# Reading an antibody interface with a DUF3303 protein

The target is a DUF3303 family protein from a Saprospiraceae bacterium. The site spans its N-terminal strand, neighboring strands and helices, and its C-terminal tail.

Target sequence: MTFLVIEKFNKDKIKLLYQRLEKEGRLMPEGIEYISSWIDIDITTCYQIVKGANIGQIQEWLTRWAGFAEFEIIPVIDSATASKIVLSEESQELKFC

Starting antibody Fv: VH: QVQLVQSGAEVKKPGSSVKVSCKASGGDLSLYAISWVRQAPGQGLEWMGSIDLREDSINYAQKFQGRVTITADESTSTAYMELSSLRSEDTAVYYCAREFILLFTHWGQGTLVTVSS VL: DIQMTQSPSSVSASVGDRVTITCRASQGVYKYVNWYQQKPGKAPKLLIYAASKLHSGVPSRFSGSGSGTDFTLTISSLQPEDFATYYCQQMYSPSTFGQGTKVEIK

Computed backbone of the complex, before any changes:
């Protein structure tokens, strides 16, 4: 399953977060795959795409970063998949609407 | 309209294996996950595992790890669940369910598997 | 594994009664709880998802609430077609179901 993780940085710990990231990596448990991450221009929020088996696996990873940011986990699909679902006869089953 | 049609009832001996099929019609199997859930007579629902062709991933419940194998054939829009080393406790109705983002929205009719000596 | 414990195991009720079923998770599952209805010989039917959201086509007399560890399914005015067994399900981790609650005619 693919997840968007929204990370709102603790402003007092941004440098410490990046120092830990450089020294120790993302600290992902086995079974989580990093895909990409994007930071806003003001360096306050990270938007990270990862793969994992379930919400609880992602939450376990994020506990290793407790205090550095507040986290939101959103299950997502890619745009091509969403297009195929919306254009099919199955569209009324979609959660996104 | 999406339908999940499962293979017929089976009677098996202890120590053997069973393979249940689940054919999706009216939908694209590659857009969703298929989960397998069983229900022993007079008992509750028990999740066994899932296959997600979109994510190319397979997950098993810890209880069934090593005994269950879940596969799919995209060309026939069919998912399969194989349970090995059968015991009398494996007597149950086996359901396939289509999962979309944490929801089991469509269920097969169920397949009764009876394990008896 | 996260255990889901339903209460009560069964309830005897009359048409028009308010029925409340509870589900407790052995650890926090946030809002990732679904509710299903199952009639004898039939596959389960999705009623409620994300703890409180009504699935398409489900009557408004069904409602869900809760977060964390404690969850509730409520039927505000029981109808004849509502006599069934009800299951909660967590989707936070590898999925598990409650043991079920049978709603019977009094």
């Amino acid at each position: 399953m693919t997840f968007l993780v929204i990370e709102k940085f603790n402003k007092d710990k941004i440098k410490l977060l990046y120092q830990r990231l450089e020294k120790e990596g993302r600290l992902m448990p086995e079974g989580i795959e990093y895909i990409s991450s994007w930071i806003d221009i003001d360096i306050t929020t990270c938007y990270q795409i990862v793969k994992g088996a379930n919400i609880g696996q992602i939450q376990e990873w994020l506990t290793r970063w407790a205090g550095f940011a507040e986290f939101e986990i959103i299950p997502v699909i890619d745009s091509a998949t969403a297009s195929k679902i919306v254009l099919s006869e199955e569209s009324q089953e979609l959660k996104f609407c | 309209q999406v339908q999940l049609v499962q293979s017929g009832a089976e009677v098996k001996k202890p120590g053997s294996s069973v393979k249940v099929s689940c054919k999706a019609s009216g939908g694209d199997l590659s857009l969703y996950a298929i989960s397998w859930v069983r229900q022993a007579p007079g008992q509750g629902l028990e999740w066994m595992g899932s296959i997600d062709l979109r994510e190319d991933s397979i997950n098993y419940a810890q209880k069934f790890q090593g005994r269950v194998t879940i596969t799919a054939d995209e060309s026939t829009s069919t998912a399969y669940m194989e349970l090995s080393s059968l015991r009398s406790e494996d007597t149950a109705v086996y359901y396939c369910a289509r999962e979309f983002i944490l929801l089991f929205t469509h269920w097969g009719q169920g397949t009764l598997v009876t394990v008896s000596s | 594994d996260i255990q889901m414990t339903q209460s009560p195991s069964s309830v005897s009720a009359s048409v028009g009664d308010r029925v409340t079923i509870t589900c407790r998770a052995s650890q926090g599952v946030y809002k990732y709880v679904n509710w299903y209805q199952q009639k004898p010989g039939k596959a389960p039917k999705l009623l409620i998802y994300a703890a409180s959201k009504l699935h398409s086509g489900v009557p408004s007399r069904f409602s869900g609430s809760g977060s964390g560890t404690d969850f509730t399914l409520t039927i505000s005015s029981l109808q004849p077609e509502d006599f069934a067994t009800y299951y909660c399900q967590q989707m936070y981790s590898p999925s598990t179901f409650g043991q079920g609650t049978k709603v019977e005619i009094k």

All structures and binding effects described here are computed predictions, not laboratory measurements. Numbering is sequential along each chain.

At the start, heavy Phe100 lies against target Ile77, Ile85, Leu94 and Phe96, and heavy Arg98 pairs with target Glu90. Heavy Glu55 and Leu102 meet target Met1, while light Tyr92 holds target Ile55 and Gly56. Each round alters the baseline, the best design so far.

## Round 1: heavy L102A/H106N

Problem: What follows from shrinking two heavy CDR3 side chains?

Solution: L102A/H106N is predicted to impair binding. Heavy Leu102 rests on target Met1 in the baseline, and heavy His106 hydrogen-bonds to target Glu93. The variant cannot be placed reliably, so loss of either contact is only a plausible cause. The baseline stays.

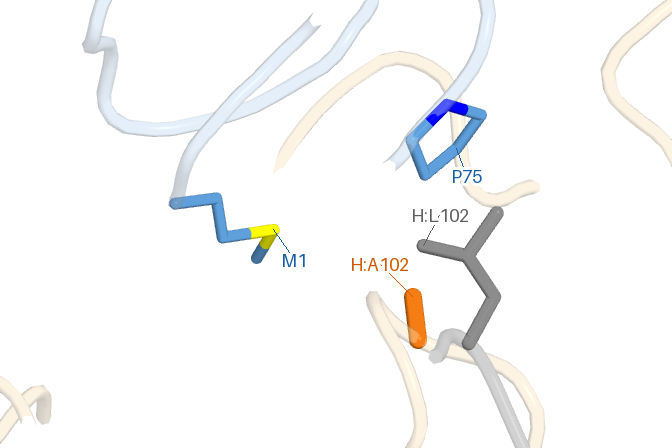
Heavy L102A near target Met1 and Pro75, with the old side chain gray, the new one orange and target residues blue. Each close-up shows one of several predicted models, with close polar atoms joined by dashes; a bond that most other predictions lack is treated as absent in the text.

## Round 2: heavy R98S/F100D, light Y30F

Problem: How does a more acidic heavy CDR3 fare, with one light-chain hydroxyl removed?

Solution: With R98S/F100D and Y30F, the modelled interface deteriorates sharply. The changes remove the groups linking heavy Arg98 to target Glu90 and light Tyr30 to target Gln59, and aspartate probably suits heavy Phe100's hydrophobic patch badly. No dependable pose emerges, and the changes are dropped.

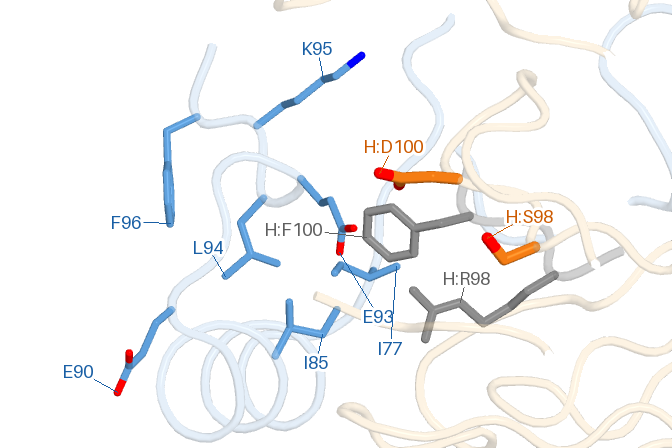
Heavy R98S/F100D with target Ile77, Ile85, Glu90, Leu94 and Phe96.

## Round 3: heavy R98M/L102F, light Y32H

Problem: What happens when three contacts change chemistry but remain fairly large?

Solution: R98M/L102F with Y32H gives a far poorer predicted binder and is discarded. Methionine cannot keep heavy Arg98's salt bridge to target Glu90. Packing of heavy Leu102 on target Met1 and light Tyr32 on target Ile55 may also suffer, though the new arrangement is uncertain.

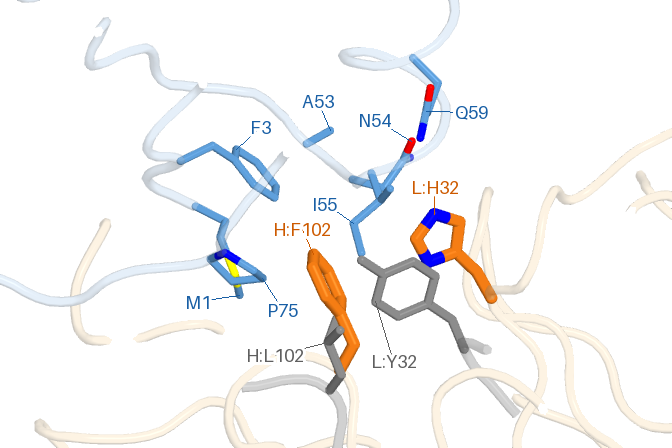
Heavy L102F and light Y32H with target Met1, Ile55 and Pro75.

## Round 4: heavy G26N, light Y30N/Y92S

Problem: What do small polar residues do in place of a glycine and two tyrosines?

Solution: G26N with Y30N/Y92S is computed to be strongly unfavorable. In the baseline, which stands, heavy Gly26 grazes target Glu90, light Tyr30 bonds to target Gln59, and light Tyr92 covers target Ile55, Gly56 and Gln59. Losing that aromatic cover may matter, but no trustworthy structure confirms it.

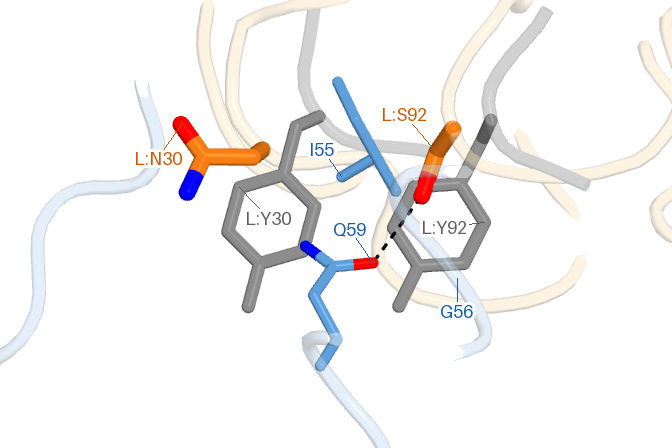
Light Y30N/Y92S with target Ile55, Gly56 and Gln59.

## Round 5: heavy L31M/R54I/E99S

Problem: What comes of one change in each heavy CDR?

Solution: The modelled interaction gets weaker with L31M/R54I/E99S, so the baseline remains. Beforehand, heavy Leu31 and Arg54 lean on target Lys84 and Thr81 respectively, and heavy Glu99 brushes target Met1. The fit along the target helix may be disturbed, although the variant's contacts are unresolved.

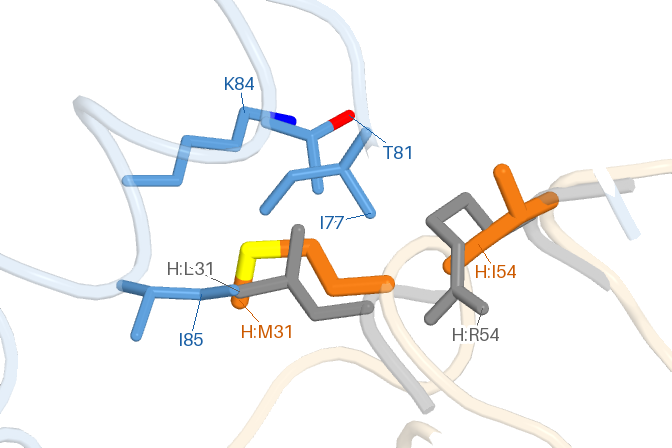
Heavy L31M/R54I with target Thr81, Lys84 and Ile85.

## Round 6: heavy T105D, light S93G

Problem: Do changes at the margins of both CDR3 loops matter?

Solution: T105D with S93G is predicted to improve binding and becomes the baseline. Heavy position 105 has no lasting target contact before or after, and light position 93 only skims target Asn54 either way. Heavy Tyr32 stops packing against target Glu90. These contacts do not explain the gain.

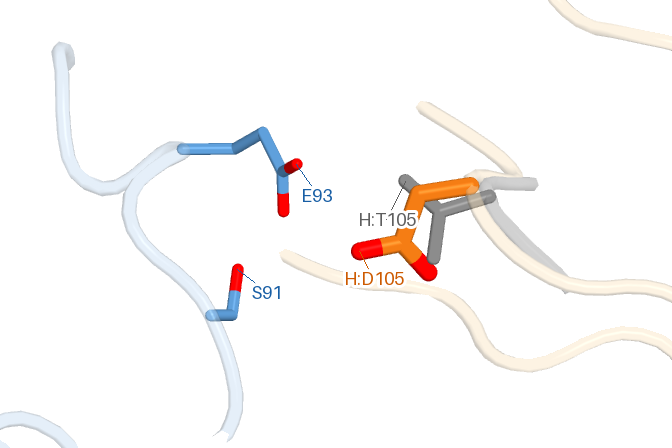
Heavy T105D near target Ser91 and Glu93.

## Round 7: heavy F100Y, light Y92A

Problem: What if one ring gains a hydroxyl and another is removed?

Solution: F100Y with Y92A makes the modelled interaction much weaker, and neither is kept. Heavy Phe100 touches target Ile77, Ile85 and Leu94, whereas tyrosine retains only Ile85 in a shifted pose. Light Ala92 keeps the backbone hydrogen bonds to target Ile55 and Gly56 but loses the packing, suggesting those bonds alone are insufficient.

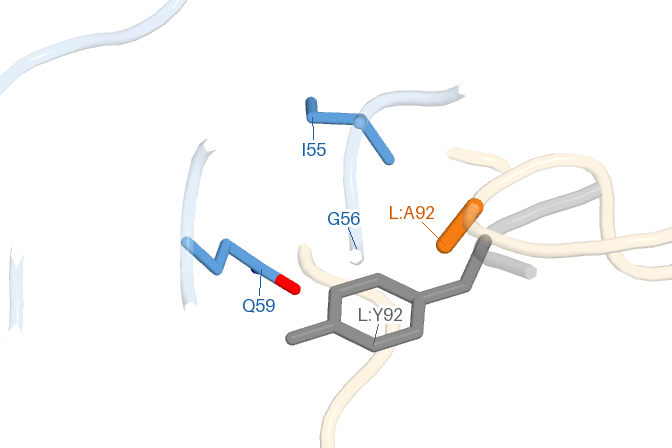
Light Y92A with target Ile55, Gly56 and Gln59.

## Round 8: heavy D52S, light Y30S/H55Y

Problem: How does the design respond to three peripheral changes?

Solution: D52S with Y30S/H55Y leaves predicted binding about level, and the baseline is retained. Heavy position 52 stays clear of the target, light position 30 loses a faint touch on target Gln59, and light position 55 still grazes target Glu93. Heavy Tyr32 leaves target Ile85, while heavy Glu55 trades bonds to the target's Met1 and Thr2 backbone for a possibly compensating salt bridge to Lys51.

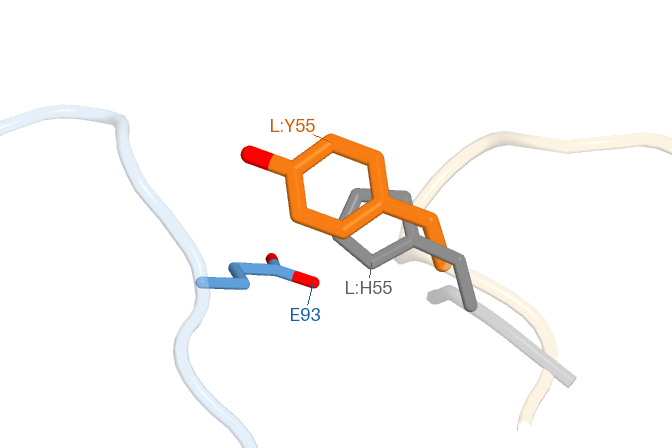
Light H55Y beside target Glu93.

## Round 9: heavy L31A, light Y92D/P94D

Problem: What is the effect of an acidic light CDR3 and a trimmed heavy leucine?

Solution: L31A with Y92D/P94D is predicted to impair binding severely and is set aside. Alanine probably cannot replace heavy Leu31 against target Lys84 and Ile85, nor aspartate replace light Tyr92 against target Ile55. Light Pro94 only brushes target Asn54 beforehand. The variant has no convincing placement.

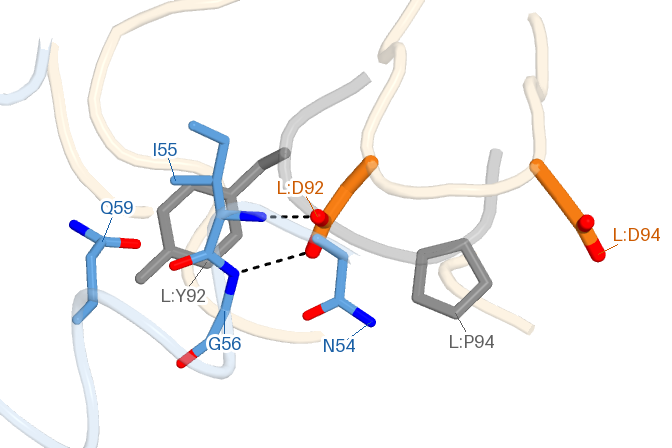
Light Y92D/P94D with target Asn54, Ile55, Gly56 and Gln59.

## Round 10: heavy I58T/I101R/L103S

Problem: What happens when three hydrophobic residues become polar or charged?

Solution: The modelled interface improves with I58T/I101R/L103S, and all three carry forward. Heavy Ile101's packing against target Pro75 gives way to a hydrogen bond from Arg101 to the backbone of target Lys95. Heavy positions 58 and 103 make no stable contact in either form, so arginine's long reach is a likely, though unisolated, cause.

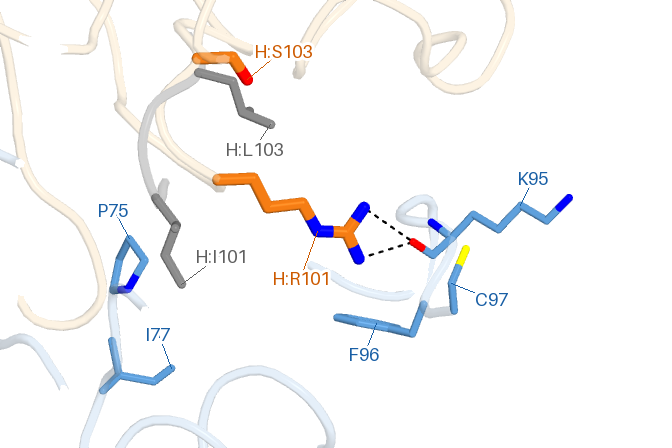
Heavy I101R/L103S with target Pro75, Lys95 and Phe96.

## Round 11: heavy F100M, light Y32S

Problem: How do methionine and serine compare with two aromatic residues?

Solution: F100M with Y32S yields a much poorer predicted binder, leaving the baseline in place. Heavy Met100 keeps target Ile85 but loses Leu94, and light Ser32 scarcely reaches target Ile55, where the tyrosine packs. The binder shifts and heavy Arg101 loses its bond to target Lys95, suggesting that one or both rings help seat it.

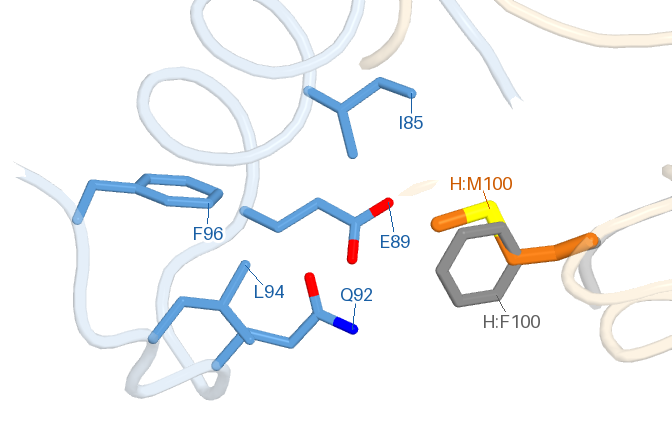
Heavy F100M with target Ile85, Leu94 and Phe96.

## Round 12: heavy Y32F/E55L, light S56G

Problem: What results from removing three polar groups?

Solution: Y32F/E55L with S56G is computed to be highly unfavorable and is not adopted. Heavy Phe32 still meets target Ile85. Heavy Leu55 packs against target Met1 but loses glutamate's hydrogen bonds to Met1 and Thr2. Light Gly56 loses serine's bond to the backbone of target Glu93, whose charge now lies near heavy Asp105. Lost bonds and repulsion may both contribute.

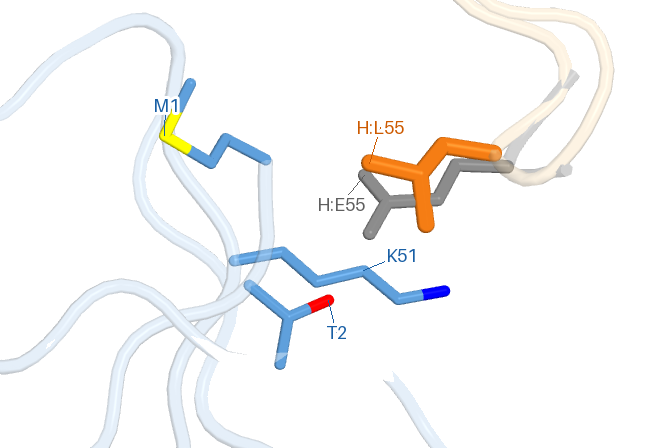
Heavy E55L with target Met1, Thr2 and Lys51.

## Round 13: heavy I34V/R101I/S103P

Problem: What if isoleucine returns to heavy position 101, alongside a new valine and proline?

Solution: Under I34V/R101I/S103P the modelled interface deteriorates greatly, and the baseline holds. Heavy Ile101 packs against target Ile85, Leu94 and Phe96 instead of bonding to Lys95. As the pose moves, heavy Leu102 leaves target Met1 and light Tyr92 loses its backbone bond to target Ile55. Heavy positions 34 and 103 remain without steady contacts, though proline may reshape the loop.

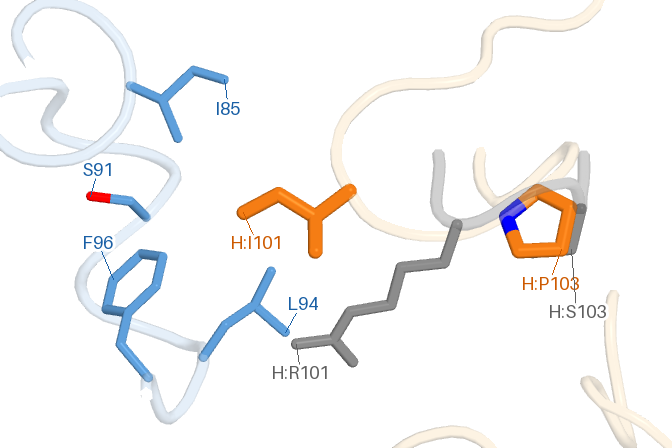
Heavy R101I/S103P with target Ile85, Leu94 and Phe96, the old binder laid onto the new pose.

## Round 14: heavy Y32L/R101E

Problem: How does a charge reversal combine with a tyrosine-to-leucine swap?

Solution: Y32L/R101E makes the modelled interaction far weaker and is rejected. Glutamate cannot donate heavy Arg101's hydrogen bond to the target Lys95 backbone, and leucine may fit target Ile85 less well than heavy Tyr32 does. With no reliable pose, both explanations remain inferences.

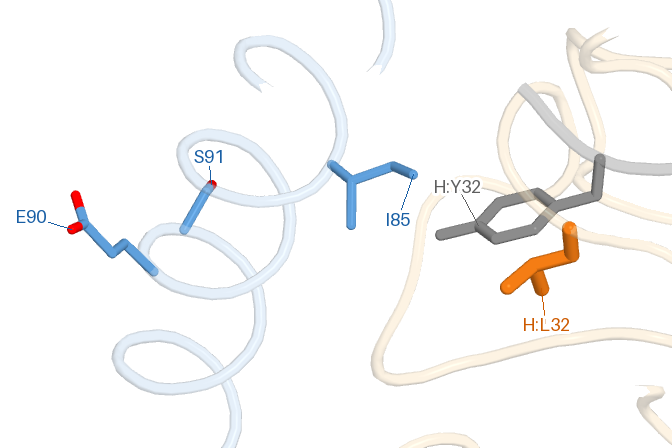
Heavy Y32L with target Ile85, Glu90 and Ser91.

## Round 15: heavy I34M/N59Y, light Y30V

Problem: What follows when the heavy chain gains a methionine and a tyrosine while the light chain loses a tyrosine?

Solution: I34M/N59Y with Y30V produces a better predicted binder, the new baseline. Heavy Asn59 only rests on target Ala53, whereas Tyr59 covers target Gly52 and Ala53 and hydrogen-bonds to the backbone of Met1 and Gly52. Heavy Glu55 gains packing on target Lys51, and heavy Val2 leaves target Glu90. Heavy Met34 and light Val30 lack persistent contacts, making the tyrosine the probable contributor, though it is not tried alone.

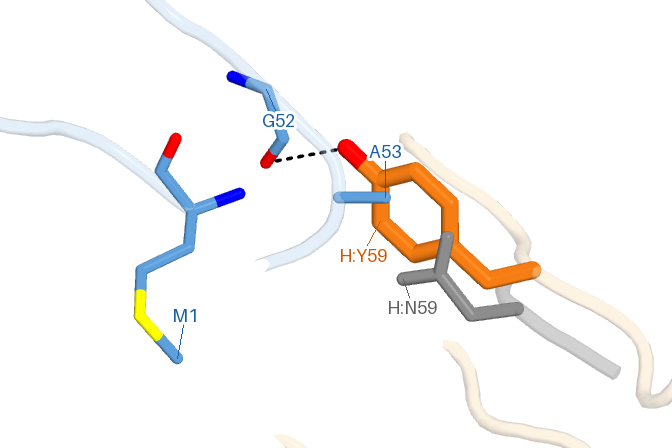
Heavy N59Y with target Met1, Gly52 and Ala53.

## The resulting design

The best design comes from round 15 and carries heavy I34M/I58T/N59Y/I101R/L103S/T105D and light Y30V/S93G. It is a far better predicted binder than the start, with an interface modelled at moderate confidence.

Final sequence: VH: QVQLVQSGAEVKKPGSSVKVSCKASGGDLSLYAMSWVRQAPGQGLEWMGSIDLREDSTYYAQKFQGRVTITADESTSTAYMELSSLRSEDTAVYYCAREFRLSFDHWGQGTLVTVSS VL: DIQMTQSPSSVSASVGDRVTITCRASQGVVKYVNWYQQKPGKAPKLLIYAASKLHSGVPSRFSGSGSGTDFTLTISSLQPEDFATYYCQQMYGPSTFGQGTKVEIK

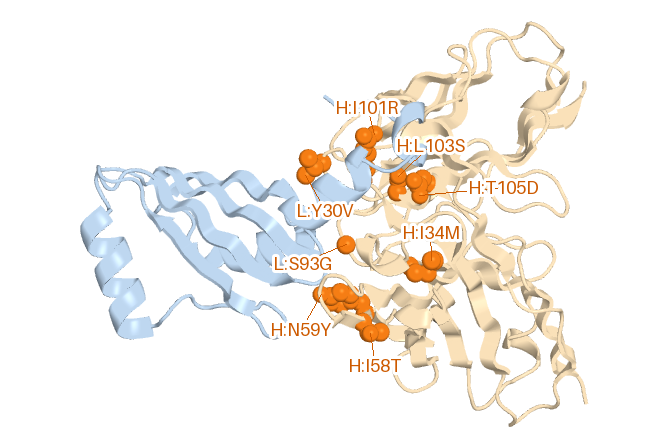
The final complex, with the target pale blue, the binder pale orange and side chains that differ from the start as orange spheres.

## What this target wants

Because changes always come in groups, preferences at single positions are inferred. The predictions favor hydrophobic packing in three areas: heavy Leu31, Tyr32 and Phe100 around target Ile85, heavy Leu102 on target Met1 and Pro75, and light Tyr32 and Tyr92 on target Ile55.

They also favor side chains that hydrogen-bond to the target's backbone: heavy Glu55 to Met1 and Thr2, heavy Tyr59 to Met1 and Gly52, heavy Arg101 to Lys95, and light Ser56 to Glu93. Heavy Arg98 supplies a positive partner for target Glu90, while light position 30 tolerates smaller residues.

The predictions argue against combinations that replace heavy Phe100 or Leu102, shrink light Tyr32 or Tyr92, or remove the charged groups of heavy Glu55, Arg98 or Arg101.